Biochemist: The target is a DUF397 domain-containing protein from Pseudonocardiaceae.

Target sequence: MTTDPRPHAPSRTGWFKSSFSPSQGGCVEVRFEAAAVLVRDTKDRGEGPTLTIDIAAWPGFLDEVTGIAPAGSNHALHIEPQDEGDVRLRAFDGTTLTYTATEWSAFTNGVAAGQFTLHPVA

Starting minibinder sequence: SNMSPEERRREIERILKAIELLAKNHPEATEEDFQELMRIRKAGGSPAAMRRLVEKLKKHEDKMNPQQKRMSDRILERIEALQ

Folding the sequences together gives this model.
């Protein structure tokens, strides 16, 4: 039996969030697609913007998210620190999502726990 | 390359934040490890001390997932670049 270390399965729509996120409230939600990774805020549930990241740029984005790559190094989204530890993600077309420090921290811990890593396919 | 004192300070803080993130998600990290991280940060982020802490966490590499292994290797590379 193979056990996925991710603490919760994607929703029926394929969206999933960090296990460090609370059950209620906003958080970074992610959906993997064939050529892209989609990012949204759970609070919006499809009513707000969705950011699109080229699948090839996802690992570099995660490297900046965890701080192992320099600020500004990823080719996907601008990661913009805000006041009080809030973080704004901004796409090339100017679309933004803003997360509280708590919401963002849950995401970065999920990344470090391997929950958002693309799995290799043969 | 020539890193300004301010650039060096910012890089040290980024490295310390990455070590904290690694430790928070490491199954074998202890309260003593977090206390040591705090001491290192307060003392200005000695590269030797940072390296020792990361290498201690890597002793349990068999308990680390692939992302954690990638993080630890990259952190060590960045620490080396400070020296």
């Amino acid at each position: 039996m193979t056990t996925d270390p991710r603490p919760h399965a994607p929703s029926r729509t394929g969206w999933f969030k960090s296990s460090f996120s609370p059950s209620q409230g906003g958080c970074v939600e992610v959906r993997f697609e064939a050529a892209a990774v989609l990012v949204r805020d759970t609070k919006d549930r499809g009513e707000g913007p969705t950011l699109t990241i080229d699948i090839a740029a996802w690992p570099g984005f995660l490297d900046e998210v965890t701080g192992i790559a320099p600020a500004g190094s990823n080719h996907a989204l601008h990661i913009e620190p805000q006041d009080e530890g809030d973080v704004r993600l901004r796409a090339f077309d100017g679309t933004t999502l803003t997360y509280t420090a708590t919401e963002w921290s849950a995401f970065t811990n999920g990344v470090a726990a391997g929950q958002f890593t693309l799995h290799p396919v043969a | 390359s020539n890193m300004s004192p301010e650039e060096r300070r910012r890089e040290i803080e980024r490295i310390l934040k990455a070590i904290e993130l690694l430790a928070k998600n490491h199954p074998e990290a202890t309260e003593e490890d977090f206390q040591e991280l705090m001491r290192i940060r307060k003392a200005g982020g000695s590269p030797a001390a940072m390296r020792r802490l990361v290498e201690k966490l890597k002793k349990h590499e068999d308990k680390m997932n692939p992302q954690q292994k990638r993080m630890s290797d990259r952190i060590l590379e960045r620490i080396e670049a400070l020296q």

Structural biologist: All the structures and effects here are computed predictions, with no binding measurements behind them.

Biochemist: Call the best design so far the template, beginning with that minibinder. True or false: with L21S, the binder no longer binds as well as the template.

Structural biologist: True, it is predicted to bind less well. L21, on the binder's first helix, rests against the target's T66, T108, N109 and A112. With serine, no reliable bound arrangement emerges. Serine is small and polar, so it probably cannot cover the surface that leucine buries.

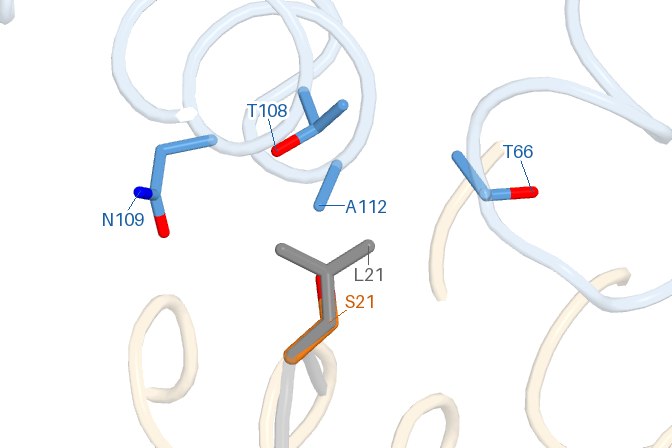
L21S laid onto the template's pose, with the old side chain in gray, the new one in orange and target residues T66, T108, N109 and A112 in blue. Each close-up shows one of several predicted models, with close polar atoms joined by dashes; the text goes by what most predictions agree on, which may be fewer bonds.

Biochemist: Is M71F an upgrade over the template for binding?

Structural biologist: No, it's a predicted downgrade. M71, on the binder's fourth helix, nestles against target residues T66, I68 and A112, whereas the mutant cannot be placed with confidence. Both side chains are hydrophobic, but methionine can bend to follow a surface that a rigid ring may fit poorly.

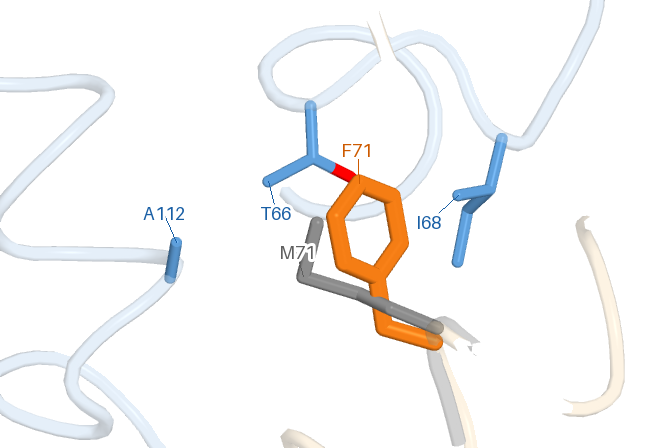
M71F laid onto the template's pose, with target residues T66, I68 and A112.

Biochemist: Is binding impaired by L21Y?

Structural biologist: Yes, in the prediction it is. Leucine's fit against the target's T66, T108, N109 and A112 gives way to an uncertain pose. Since both a smaller and a larger residue do worse, I infer that this spot favors leucine's shape as well as its nonpolar surface.

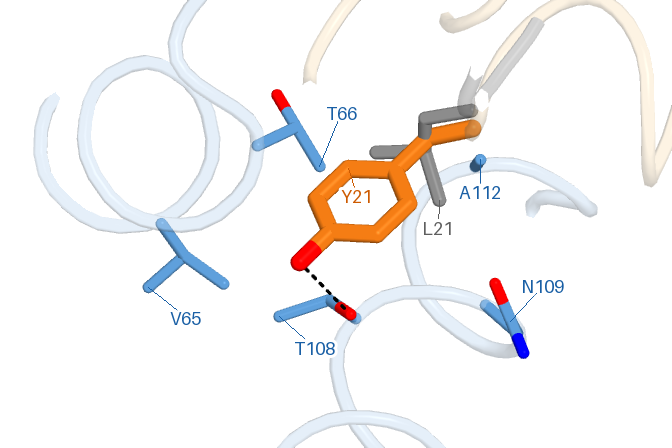
L21Y with target residues V65, T66, T108, N109 and A112.

Biochemist: Tell me whether the N65Y mutant gains or loses affinity for the target.

Structural biologist: It loses predicted affinity. N65 sits in a binder loop and hydrogen-bonds to the backbone of the target's A113. The mutant has no dependable pose, but tyrosine's hydroxyl lies much farther out than asparagine's amide and would be unlikely to reproduce that bond.

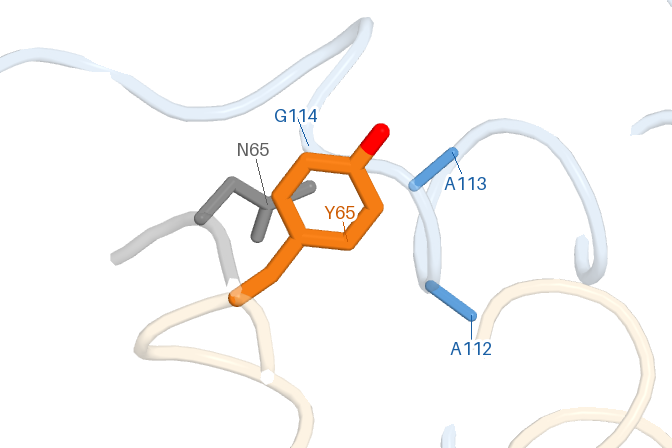
N65Y with target residues A112, A113 and G114.

Biochemist: Would N65T tighten or loosen the grip on the target?

Structural biologist: Loosen it, according to the model. Again the binder's placement becomes uncertain. Threonine can form hydrogen bonds, but it is shorter and branches close to the main chain, so it may not reach the backbone of target A113. Polarity alone seems insufficient.

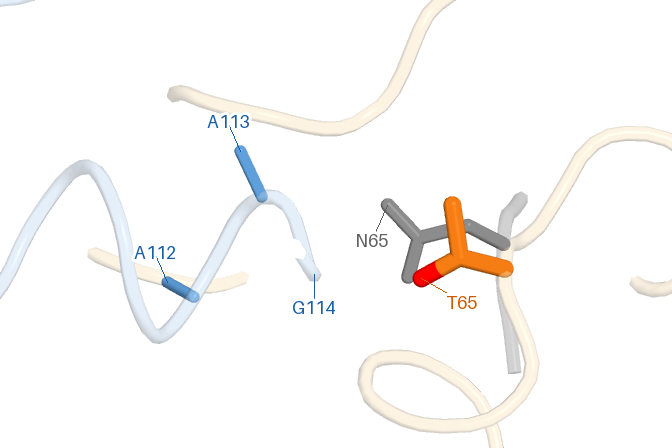
N65T with target residues A112, A113 and G114.

Biochemist: Claim: the L21D mutant and the template bind about equally. True or false?

Structural biologist: False; the mutant is predicted to bind worse, and no convincing complex forms. Aspartate puts a charge where leucine lies against the target's T66, T108, N109 and A112. Stripping water from a carboxylate without a positive partner is costly, which may explain the loss.

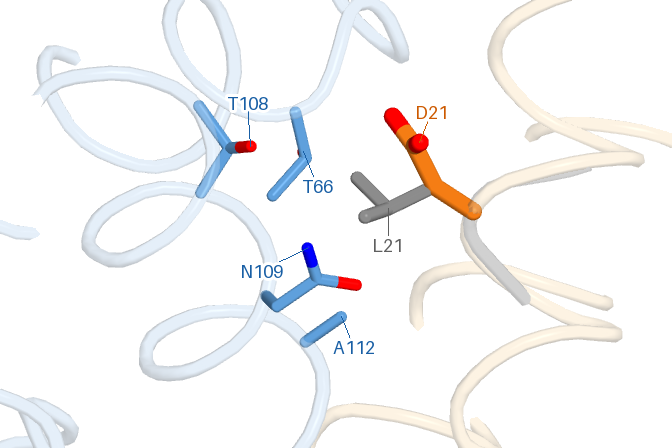
L21D laid onto the template's pose, with target residues T66, T108, N109 and A112.

Biochemist: True or false: with S46D, the binder no longer binds as well as the template.

Structural biologist: False; it is expected to bind about as well. Neither residue at this binder loop position keeps a contact with the target. Elsewhere, binder I75 and R78 gain packing against target I68 and A69, respectively, while binder N25 loses its packing against target N109. These shifts bring no clear benefit, so the template stays.

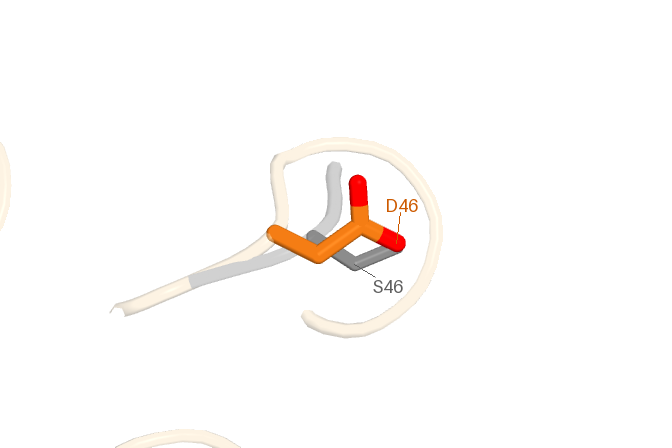
S46D, with no target residue near enough to be drawn.

Biochemist: Is L21N an upgrade over the template?

Structural biologist: No, the model makes it a downgrade. Asparagine is close to leucine in size, yet no trustworthy pose replaces the fit against target T66, T108, N109 and A112. Because it is neutral, charge is probably only part of aspartate's problem. The position seems to need a hydrocarbon of suitable shape.

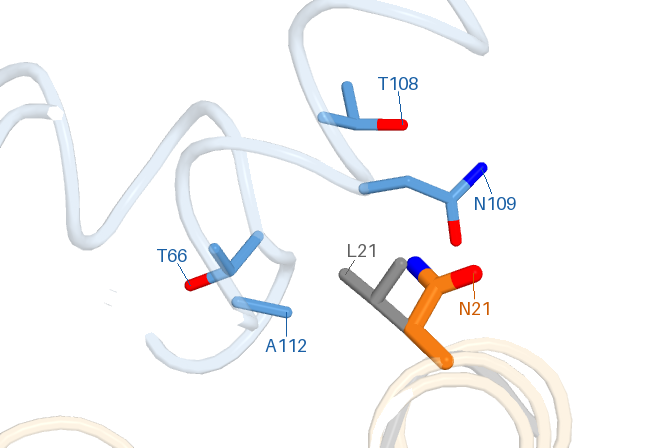
L21N laid onto the template's pose, with target residues T66, T108, N109 and A112.

Biochemist: Is binding impaired by A18P?

Structural biologist: Not at all; predicted binding is greatly enhanced. A18, in the binder's first helix, only grazes the target's T66 and I68, while proline settles against G67 and I68 in a target loop. Proline often disrupts helices, but here its ring may fill space beside the glycine and offer the isoleucine more nonpolar surface. The A18P mutant becomes the template.

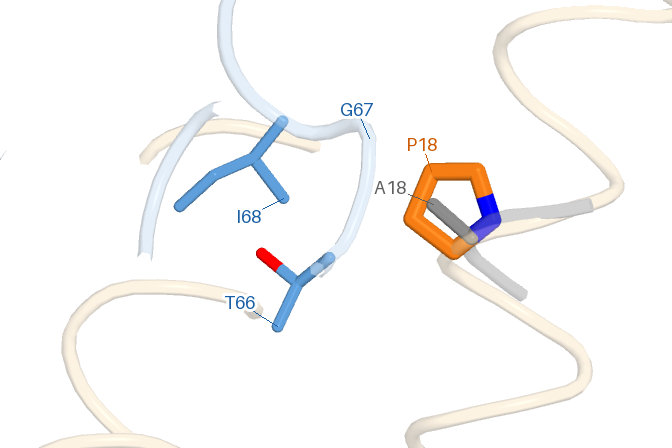
A18P with target residues T66, G67 and I68.

Biochemist: Tell me whether adding N65L gains or loses affinity.

Structural biologist: It loses a great deal of predicted affinity. Leucine lies against target A113, but its side chain cannot make asparagine's hydrogen bond. Other contacts of this template go too: binder L21 against target A112, binder Q67 against target V111, and the hydrogen bond from binder Q68 to A112's backbone. That suggests N65 helps seat the surrounding interface.

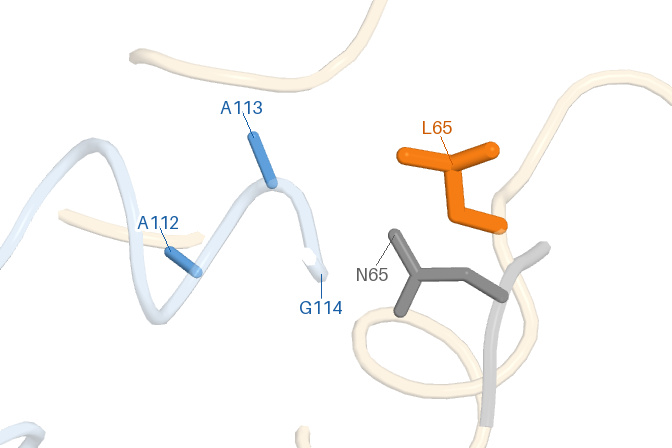
N65L with target residues A112, A113 and G114.

Biochemist: Would K24Q tighten or loosen the grip?

Structural biologist: Neither, likely, going by the prediction. K24, on the binder's first helix, just brushes the target's N109, and glutamine does the same. The positive charge seems to matter little at this edge, and the template keeps its lysine.

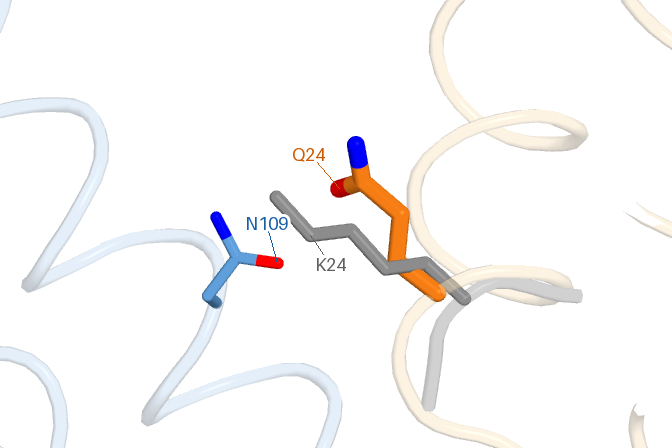
K24Q with target residue N109.

Biochemist: Claim: the R74E mutant and the template bind about equally. True or false?

Structural biologist: False; modelled binding is worse. Arginine and glutamate both lean on target I68 from the binder's fourth helix, so that contact doesn't explain it. The target's D63 is nearby, however, and reversing the charge may turn attraction into repulsion.

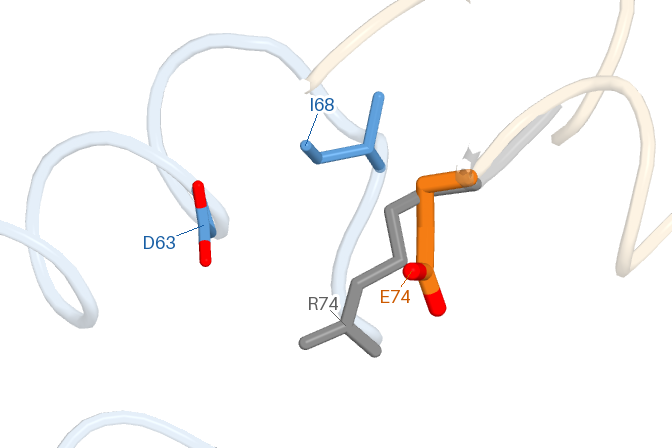
R74E with target residues D63 and I68.

Biochemist: True or false: with P66H, the binder no longer binds as well as the template.

Structural biologist: False; computed binding is about the same. P66, in the binder's fourth helix, has no lasting contact with the target, and histidine only skims target T117. So light a touch apparently adds little, and the mutation is not kept.

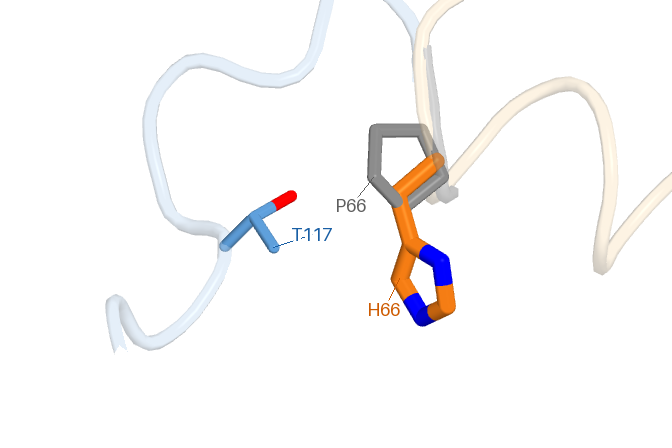
P66H with target residue T117.

Biochemist: Is M71T an upgrade for binding?

Structural biologist: No, it's a large predicted downgrade. Methionine spans the target's T66, I68 and A112, and with threonine the model finds no convincing placement. A short, partly polar side chain probably leaves that patch unfilled. Together with M71F, this points to a need for both reach and flexibility.

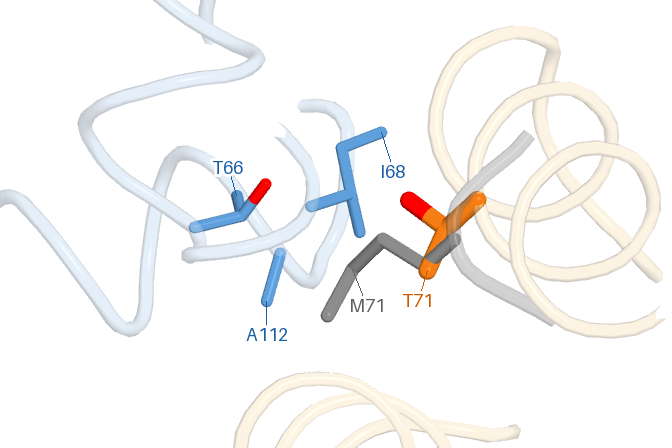
M71T with target residues T66, I68 and A112.

Biochemist: Is binding impaired by K24Y?

Structural biologist: No, it's predicted to be preserved. Tyrosine makes fuller contact with target N109 than lysine's glancing one, yet brings no clear gain. As with glutamine, this rim position seems tolerant, and the template is unchanged.

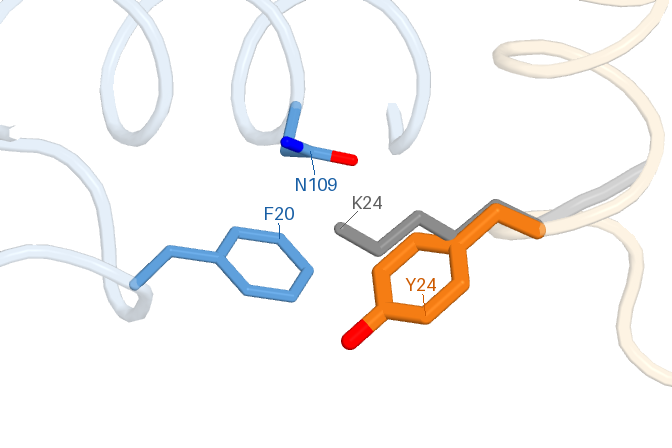
K24Y with target residues F20 and N109.

Biochemist: Tell me whether the Q68V mutant gains or loses affinity.

Structural biologist: Its computed affinity falls sharply. In the template, Q68 reaches from the fourth helix to hydrogen-bond with the backbone of target A112. Valine has no polar group to offer and hardly reaches that residue. The missing bond is the likely cause, though valine's poor helix propensity could contribute.

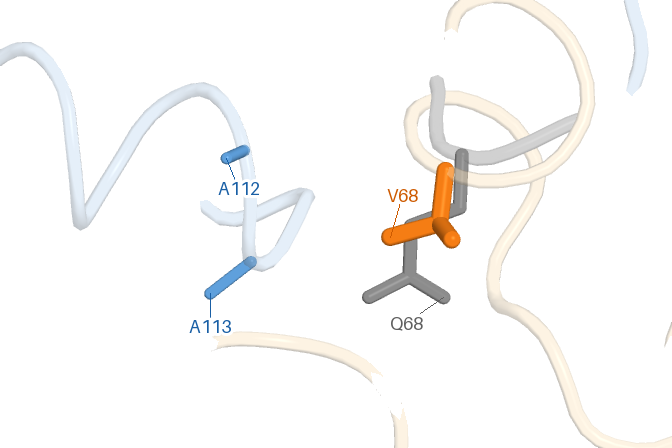
Q68V with target residues A112 and A113.

Biochemist: Would H26F tighten or loosen the grip?

Structural biologist: Tighten it, the model predicts. Neither histidine nor phenylalanine at this binder loop position touches the target consistently, so the contacts offer no explanation. Phenylalanine might steady the binder's own fold just after the first helix, but that is conjecture. H26F joins the template.

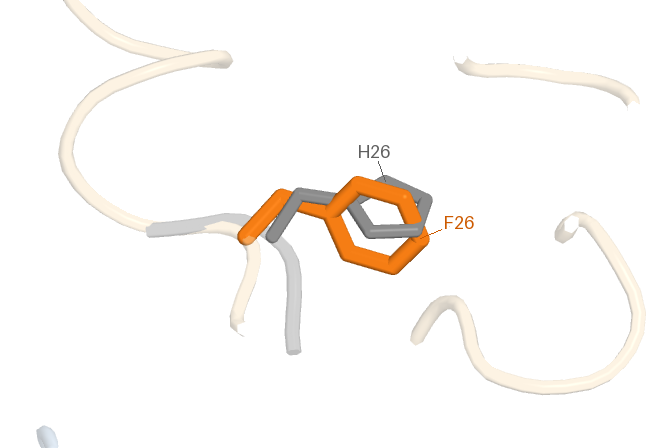
H26F, with no target residue near enough to be drawn.

Biochemist: Which design is best overall?

Structural biologist: The one carrying A18P and H26F. It is predicted to bind far better than the starting design, with a confidently modelled interface.

Its sequence is: SNMSPEERRREIERILKPIELLAKNFPEATEEDFQELMRIRKAGGSPAAMRRLVEKLKKHEDKMNPQQKRMSDRILERIEALQ

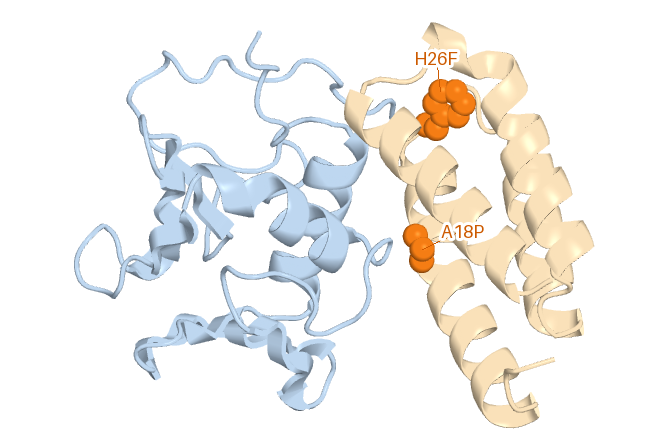
The whole final complex, with the target in pale blue, the binder in pale orange and the side chains changed by A18P and H26F as orange spheres.

Biochemist: So what does this target want from a binder?

Structural biologist: The predictions favor closely fitted nonpolar side chains at the center. On the binder, that means leucine at 21 against the target's T66, T108, N109 and A112, flexible methionine at 71 against T66, I68 and A112, and compact proline at 18 against G67 and I68.

Around these, they favor polar side chains with the reach to make hydrogen bonds, especially to the target's backbone. Binder N65, Q68 and R78 bond to the main chain of target A113, A112 and G67, respectively. Binder N25 bonds to target N109, and binder Q67 rests on target V111. In the final design, binder R70 and R74 both form salt bridges with target D63, which argues for positive charge there. The roles of N25, Q67, R70 and R78 are inferred from contacts alone, since no mutant tests them.

Away from the center, phenylalanine is favored at binder position 26 for unclear reasons, while 24, 46 and 66 accept the substitutions tried without clear benefit. The predictions argue against polar, charged or bulky aromatic residues at binder position 21, a rigid ring or short side chain at 71, a negative charge at 74, and giving up the hydrogen-bonding amides at 65 and 68.